User: What surface of the DNA-binding protein HU from Chloroflexota does this 63-residue minibinder cover?

Target: MTTVSSEKHHSVIGKDELIHQTAARAGLSLKETGKVIDAFTEVVREELARGHEVRLMGFGTWSLRTVAPRKVKSIRGGQQITIPARKRVGFSVGAVLAQAARGQQGRAHGESERQGERRHH

Starting binder: MNIYDKLTPEQRKQVLMAGATGAAALKFLEEFPGDPETRKELKQALSLALKVFENIEEEARNS

Co-folded model of the target and the binder:
């Protein structure tokens, strides 16, 4: 607790600031942005509860993962504890998101556009 | 005056998708606080969203 304030990682963005920065860049009001983001999150939750994936083409995929039973190794003399299988939320990064986050060409060559737009480079 | 008024429709879509992804990650972190693998992937999603915001801001200032 006491050391976090000087670690700079404590400047974690919260939901309000995320919405604010999204709205500013997207050209939307804070109210509209908040409604869209809330609706998106609810749709993802509902689809995952139904066992479906949510795929944003190129950007990423939300899914439920089945985590197999695993032995957790401990430094307390090598004892192992078996964690039972469970489900968890997963997010797989898509190439478009990864490229946008770097600000440079990453994997654009793999685009499926064949009409001469991407085939040249 | 908003420096982002010149962004392309594709850039605006990337921003909205990044913000939505980051916000969903934040909310799911609250709901699944104890699973290390979930936390790792959700923190990655948030970190990538923030990097998209940085790059869009840089592009706006340079355009």
């Amino acid at each position: 607790m006491t050391t976090v304030s000087s670690e700079k990682h404590h400047s974690v963005i919260g939901k309000d600031e995320l919405i604010h920065q999204t709205a500013a860049r997207a050209g939307l009001s804070l109210k509209e942005t908040g409604k869209v983001i809330d609706a998106f999150t609810e749709v993802v939750r509902e689809e995952l509860a139904r066992g479906h994936e949510v795929r944003l083409m190129g950007f990423g995929t939300w899914s439920l993962r089945t985590v197999a039973p695993r032995k957790v190794k401990s430094i307390r003399g090598g004892q192992q504890i078996t964690i039972p299988a469970r489900k968890r939320v997963g997010f797989s990064v898509g190439a478009v998101l990864a490229q946008a986050a770097r600000g440079q060409q990453g994997r654009a060559h793999g685009e499926s556009e064949r009409q001469g737009e991407r085939r040249h480079h | 005056m908003n420096i982002y008024d010149k962004l392309t429709p594709e850039q605006r879509k990337q921003v909205l998708m990044a913000g939505a992804t980051g916000a969903a990650a934040l909310k799911f972190l609250e709901e699944f606080p104890g699973d290390p693998e979930t936390r790792k992937e959700l923190k990655q999603a948030l970190s990538l969203a923030l990097k998209v915001f940085e790059n869009i801001e840089e592009e706006a200032r340079n355009s």

Advisor: Its two helices cover a largely hydrophobic surface of target helices and strands, including F40, F59, W62 and F91, bordered by the target's R25, R45 and R65. Every structure and binding outcome here is computed, not measured.

User: Take F32W+F53M. Binder loop residue F32 touches target V89, and F53, in the second helix, lies against target L18, Q21, T22 and R25. Does the pair weaken or strengthen predicted binding?

Advisor: It weakens it greatly, leaving no reliable pose. Tryptophan may be too bulky, or methionine a poor substitute for the ring; this trial cannot separate them. The starting design remains the parent, the best so far.

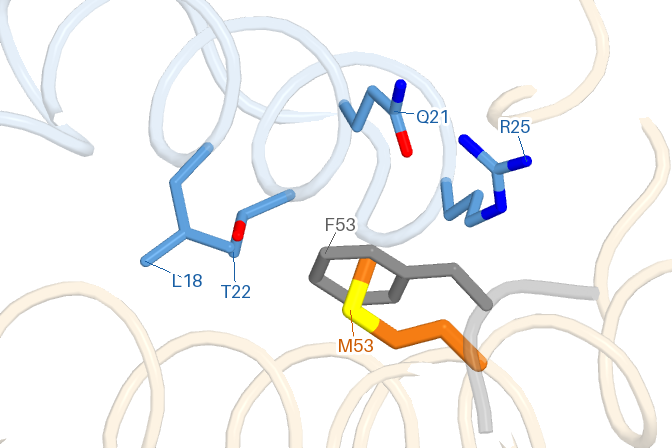
F53M overlaid on the earlier pose near target L18, Q21, T22 and R25, with the old side chain gray, the new orange and target residues blue. Throughout, dashed lines are the polar contacts of just the one model drawn; only those that persist from model to model count as bonds in the text.

User: I need a binder at least as good as the parent. In the first helix, Q14 grazes target F59, V96 and A100, and A24 touches target F40 and W62. Does Q14M+A24V clear that bar?

Advisor: Yes, it is predicted to surpass it, and becomes the parent. M14 packs against target F59 and A100, while V24 adds target T41 and V44. Both probably fill hydrophobic space better, though neither earns the credit alone.

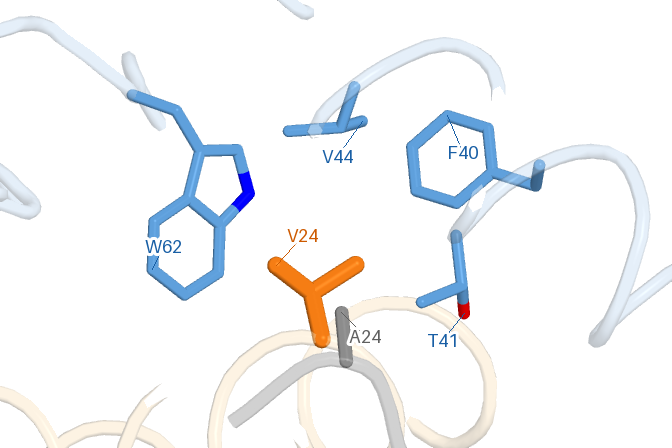
A24V with target F40, T41, V44 and W62.

User: Binder loop residue L7 touches target R25, and first-helix V15 touches target T22, R25 and A26. True or false: L7M+V15A would favor binding.

Advisor: True, as modelled, and both carry forward into the new parent. M7 and A15 each touch target R25, while binder Y4 and R12 lose hydrogen bonds. The contacts don't readily explain the gain.

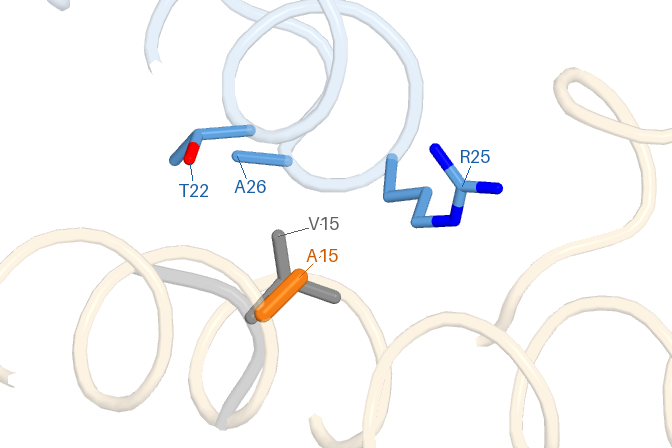
V15A with target T22, R25 and A26.

User: Binder Y4, in the opening loop, rests on target A24 and R25, and first-helix T21 on target F91. If built, would Y4L+T21K beat the parent?

Advisor: Probably not; it is predicted to fall far short, with no dependable pose. Lysine may bury a charge among aromatic rings, and losing tyrosine could also contribute.

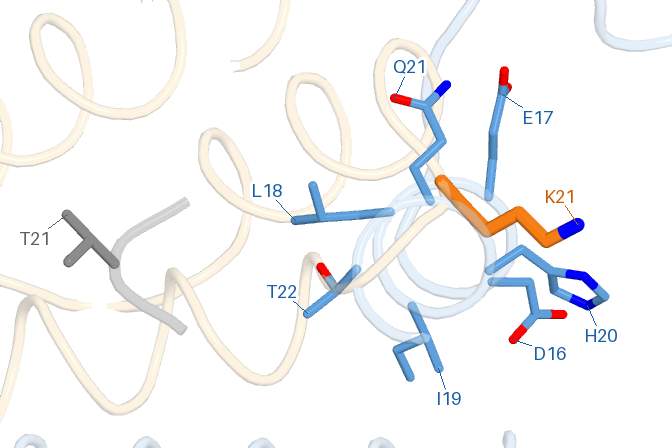
T21K overlaid on the earlier pose, with target residues D16 through T22.

User: First-helix A20 touches target F40, and binder F53 covers target L18, Q21, T22 and R25. Predict the effect of A20L+F53M on complex formation.

Advisor: It is predicted to be about unchanged, so the parent stays. L20 adds target V36 and I37, while M53 loses target L18, so gain and loss may cancel. Methionine's tolerance here casts suspicion on F32W in the first trial.

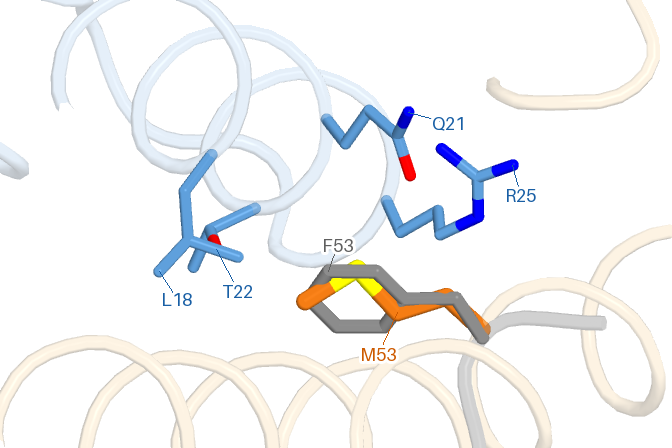
F53M with target L18, Q21, T22 and R25.

User: First-helix K27 touches target T41 near the like-charged target R45, and binder F32 touches target V89. Does K27E+F32W weaken or strengthen predicted binding?

Advisor: It weakens it sharply, and no convincing pose emerges. Glutamate should suit a nearby arginine, so the recurring tryptophan is the likelier problem, though it is never tested alone.

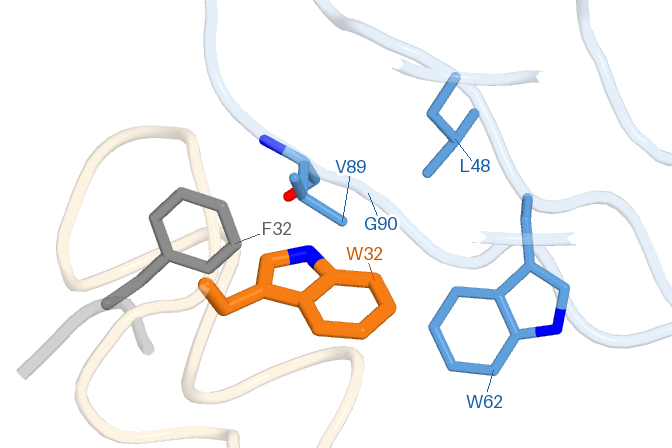
F32W overlaid on the earlier pose near target L48, W62, V89 and G90.

User: In the first helix, G19 skims target L18, T22 and I37, and A25 skims target W62. Does G19L+A25V at least match the parent?

Advisor: No, the prediction falls far short, without a settled pose. Such small residues may let the helix sit close to the target, leaving little room for branched side chains.

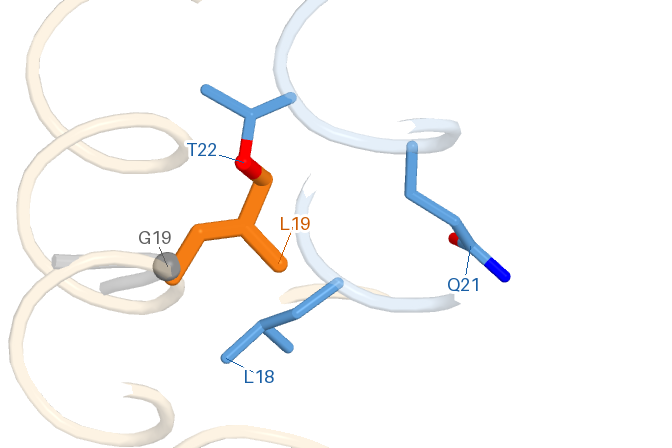
G19L with target L18, Q21 and T22.

User: Binder M14 contacts target F59, V96 and A100, and V24 contacts target F40, T41, V44 and W62. True or false: M14K+V24A would favor binding.

Advisor: False; it is predicted to disfavor binding. K14 keeps only target F59, and A24 loses target V44. Both give up hydrophobic packing, which fits the earlier gain at these positions.

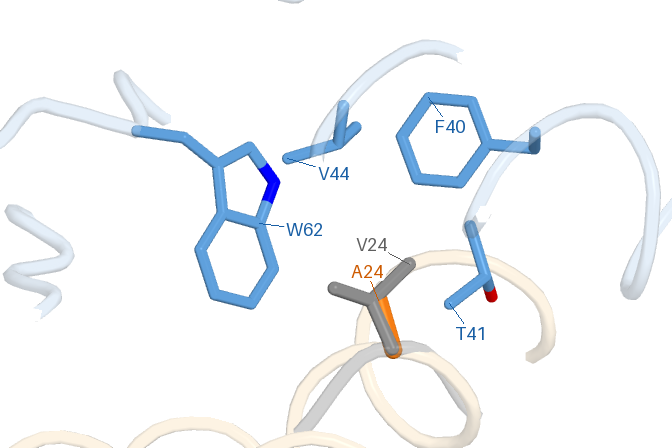
V24A with target F40, T41, V44 and W62.

User: Binder G19 lies lightly against target L18, T22 and I37, and second-helix V52 packs against target A100 and A101. Would G19H+V52P beat the parent?

Advisor: Probably not; predicted binding is far poorer, with no trustworthy pose. Histidine may crowd the glycine's space, and proline, lacking a backbone amide hydrogen, may disrupt the helix.

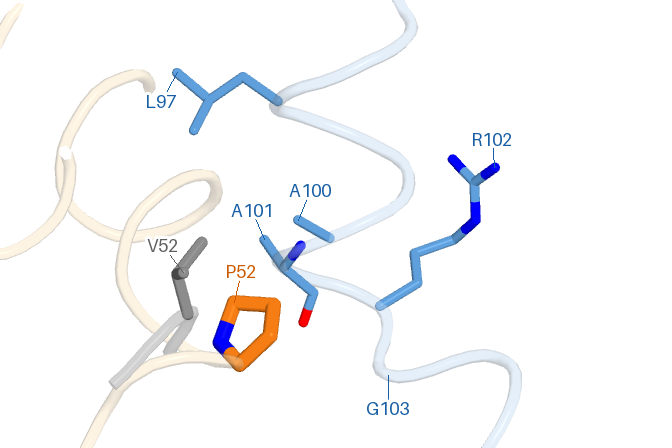
V52P overlaid on the earlier pose near target L97, A100, A101, R102 and G103.

User: Binder A15 touches target R25, and second-helix L50 touches target I13. What does A15V+L50V do to complex formation?

Advisor: It is predicted to be strongly disfavored. V15 regains target T22, but V50 hardly reaches target I13. Earlier parents accommodated V15, so I suspect the shorter residue at 50, although valine, less suited to helices than alanine or leucine, could cost at both.

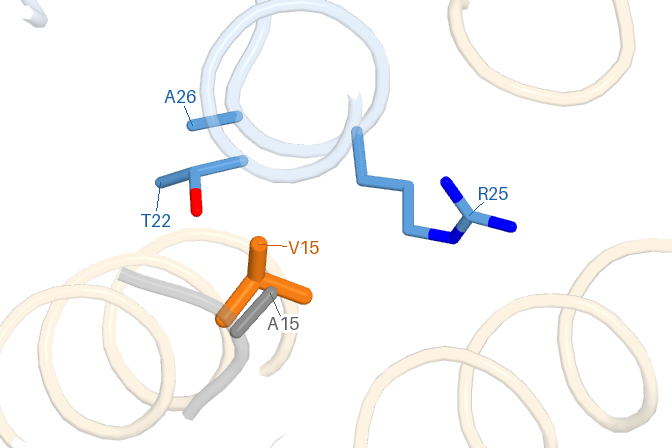
A15V with target T22, R25 and A26.

User: Binder T21 rests on target F91, while P36, starting the second helix, makes no lasting target contact. Does T21G+P36G weaken or strengthen predicted binding?

Advisor: It weakens it. G21 loses target F91 and only brushes target F59 and W62, while G36 stays clear. Lost packing and a floppier backbone are both plausible causes.

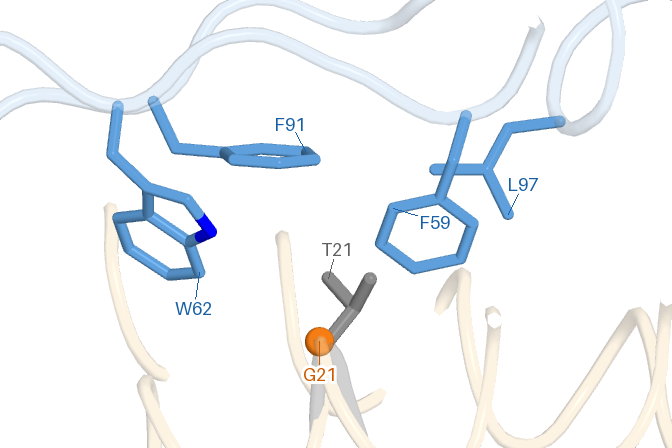
T21G with target F59, W62, F91 and L97.

User: In the first helix, R12 touches target A26, and L16 touches target L28. Is R12E+L16Q at least as good as the parent?

Advisor: No, it is expected to be much worse, and no clear pose forms. Glutamine makes a hydrophobic contact polar, while glutamate shortens the side chain and reverses its charge. Either could matter.

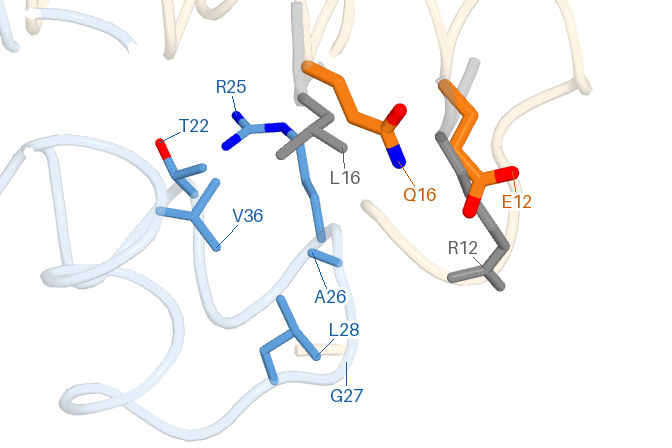
L16Q and R12E with target T22, R25, A26, G27, L28 and V36.

User: Binder G19 grazes target L18, T22 and I37, and first-helix F28 nestles among target V44, R45, L48, W62 and V89. True or false: G19L+F28Q would favor binding.

Advisor: False; modelled binding drops steeply, with no reliable pose. Glutamine probably cannot replace a ring in that greasy pocket, but G19L also appeared in an earlier collapse and may suffice.

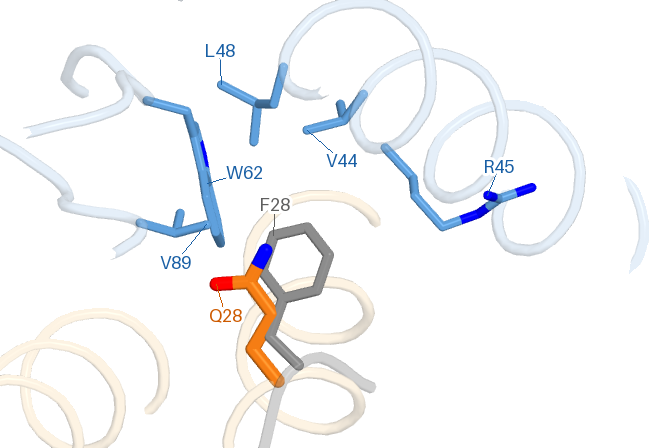
F28Q with target V44, R45, L48, W62 and V89.

User: First-helix E31 forms a salt bridge with target R45, and second-helix L48 packs against target V93, L97 and A101. Would E31A+L48P outdo the parent?

Advisor: Probably not; it is predicted to trail far behind, its placement uncertain. Alanine cannot form the salt bridge, and proline likely both sacrifices packing and kinks the helix.

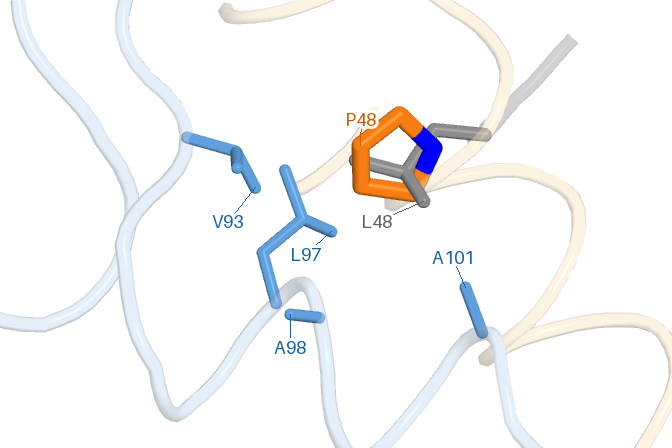
L48P overlaid on the earlier pose near target V93, L97, A98 and A101.

User: Binder A20 faces target F40, and F53 lies on target L18, Q21, T22 and R25. Predict how A20D+F53L affects complex formation.

Advisor: It is predicted to be heavily disfavored, without a credible pose. Leucine was accommodated at 20, so aspartate's charge against a phenylalanine seems likelier trouble than its size. F53L may add to the loss.

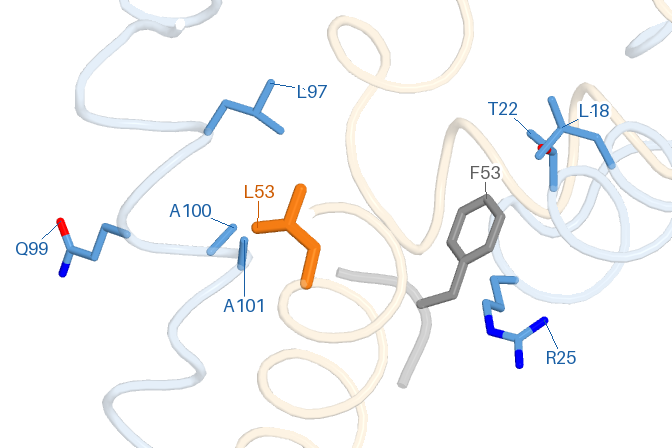
F53L overlaid on the earlier pose, with target L18, T22, R25, L97, A100 and A101.

User: Binder L16 touches target L28, and E31 pairs with target R45. Does L16Q+E31Q weaken or strengthen predicted binding?

Advisor: It weakens it severely, leaving the pose unresolved. Glutamine is probably too polar for the first site and lacks the charge for the second; their shares are unknown.

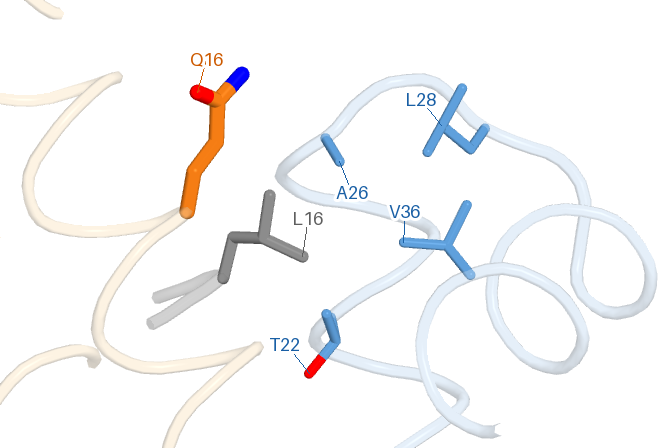
L16Q with target T22, A26, L28 and V36.

User: Binder F53 spans target L18, Q21, T22 and R25, with a backbone hydrogen bond to that arginine. Second-helix E59 has no regular target contact. Does F53I+E59D match or beat the parent?

Advisor: No, it is predicted to fall short. I53 keeps the hydrogen bond but packs only against target R25, and D59 stays off the target. Isoleucine probably lacks the reach of phenylalanine or methionine.

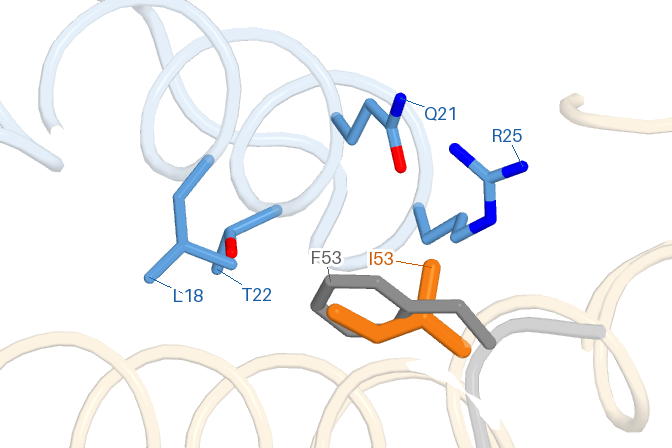
F53I with target L18, Q21, T22 and R25.

User: Binder R12 rests on target A26, and E31 bridges to target R45. True or false: R12K+E31H would favor binding.

Advisor: False; predicted binding is far weaker. The binder shifts, neither new residue holds a contact, and binder E41 loses its hydrogen bond to the backbone of target F91. Losing the salt bridge fits every result at 31, though lysine may contribute.

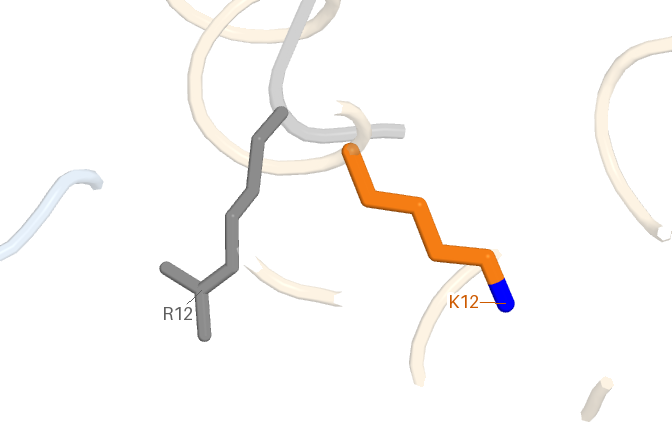
R12K with the old binder overlaid on the new pose and no target residue close enough to draw.

User: Which design comes out best?

Advisor: The one carrying L7M+Q14M+V15A+A24V, predicted to bind far better than the start, with a confidently modelled interface.

Final binder: MNIYDKMTPEQRKMALMAGATGAVALKFLEEFPGDPETRKELKQALSLALKVFENIEEEARNS

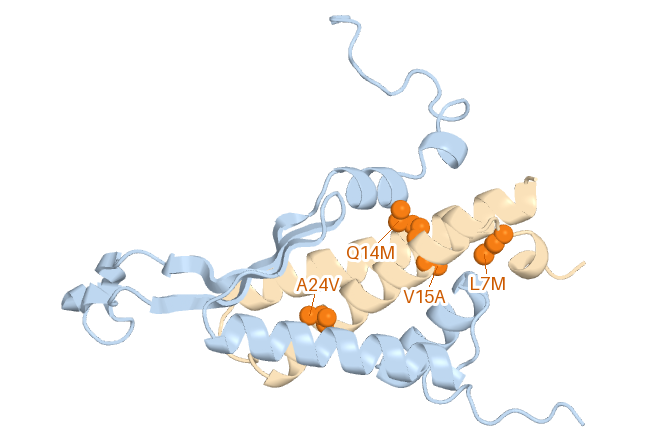
The final complex, with the target pale blue, the binder pale orange and side chains that differ from the start as orange spheres.

User: What does this target want from a binder?

Advisor: Replacements came in pairs, so individual preferences are inferred. The predictions favor hydrophobic packing at the center: binder M14 on target F59, V24 on target F40 and W62, and aromatic F28 among target V44, L48 and W62. Binder L16, L48, L50 and V52 extend that surface, and T21 meets target F91.

Around target R25, they favor binder M7, a small A15 and a long hydrophobic side chain at 53, phenylalanine or perhaps methionine. At the edges, binder E31 and E41 supply negative charges for target R45 and R65, and R12 is best kept.

They disfavor designs with bulk at binder position 19, tryptophan at 32, charge at 14, 20 or 21, glutamine at 16 or 28, a shorter residue at 50, proline within the second helix, or no acidic side chain at 31.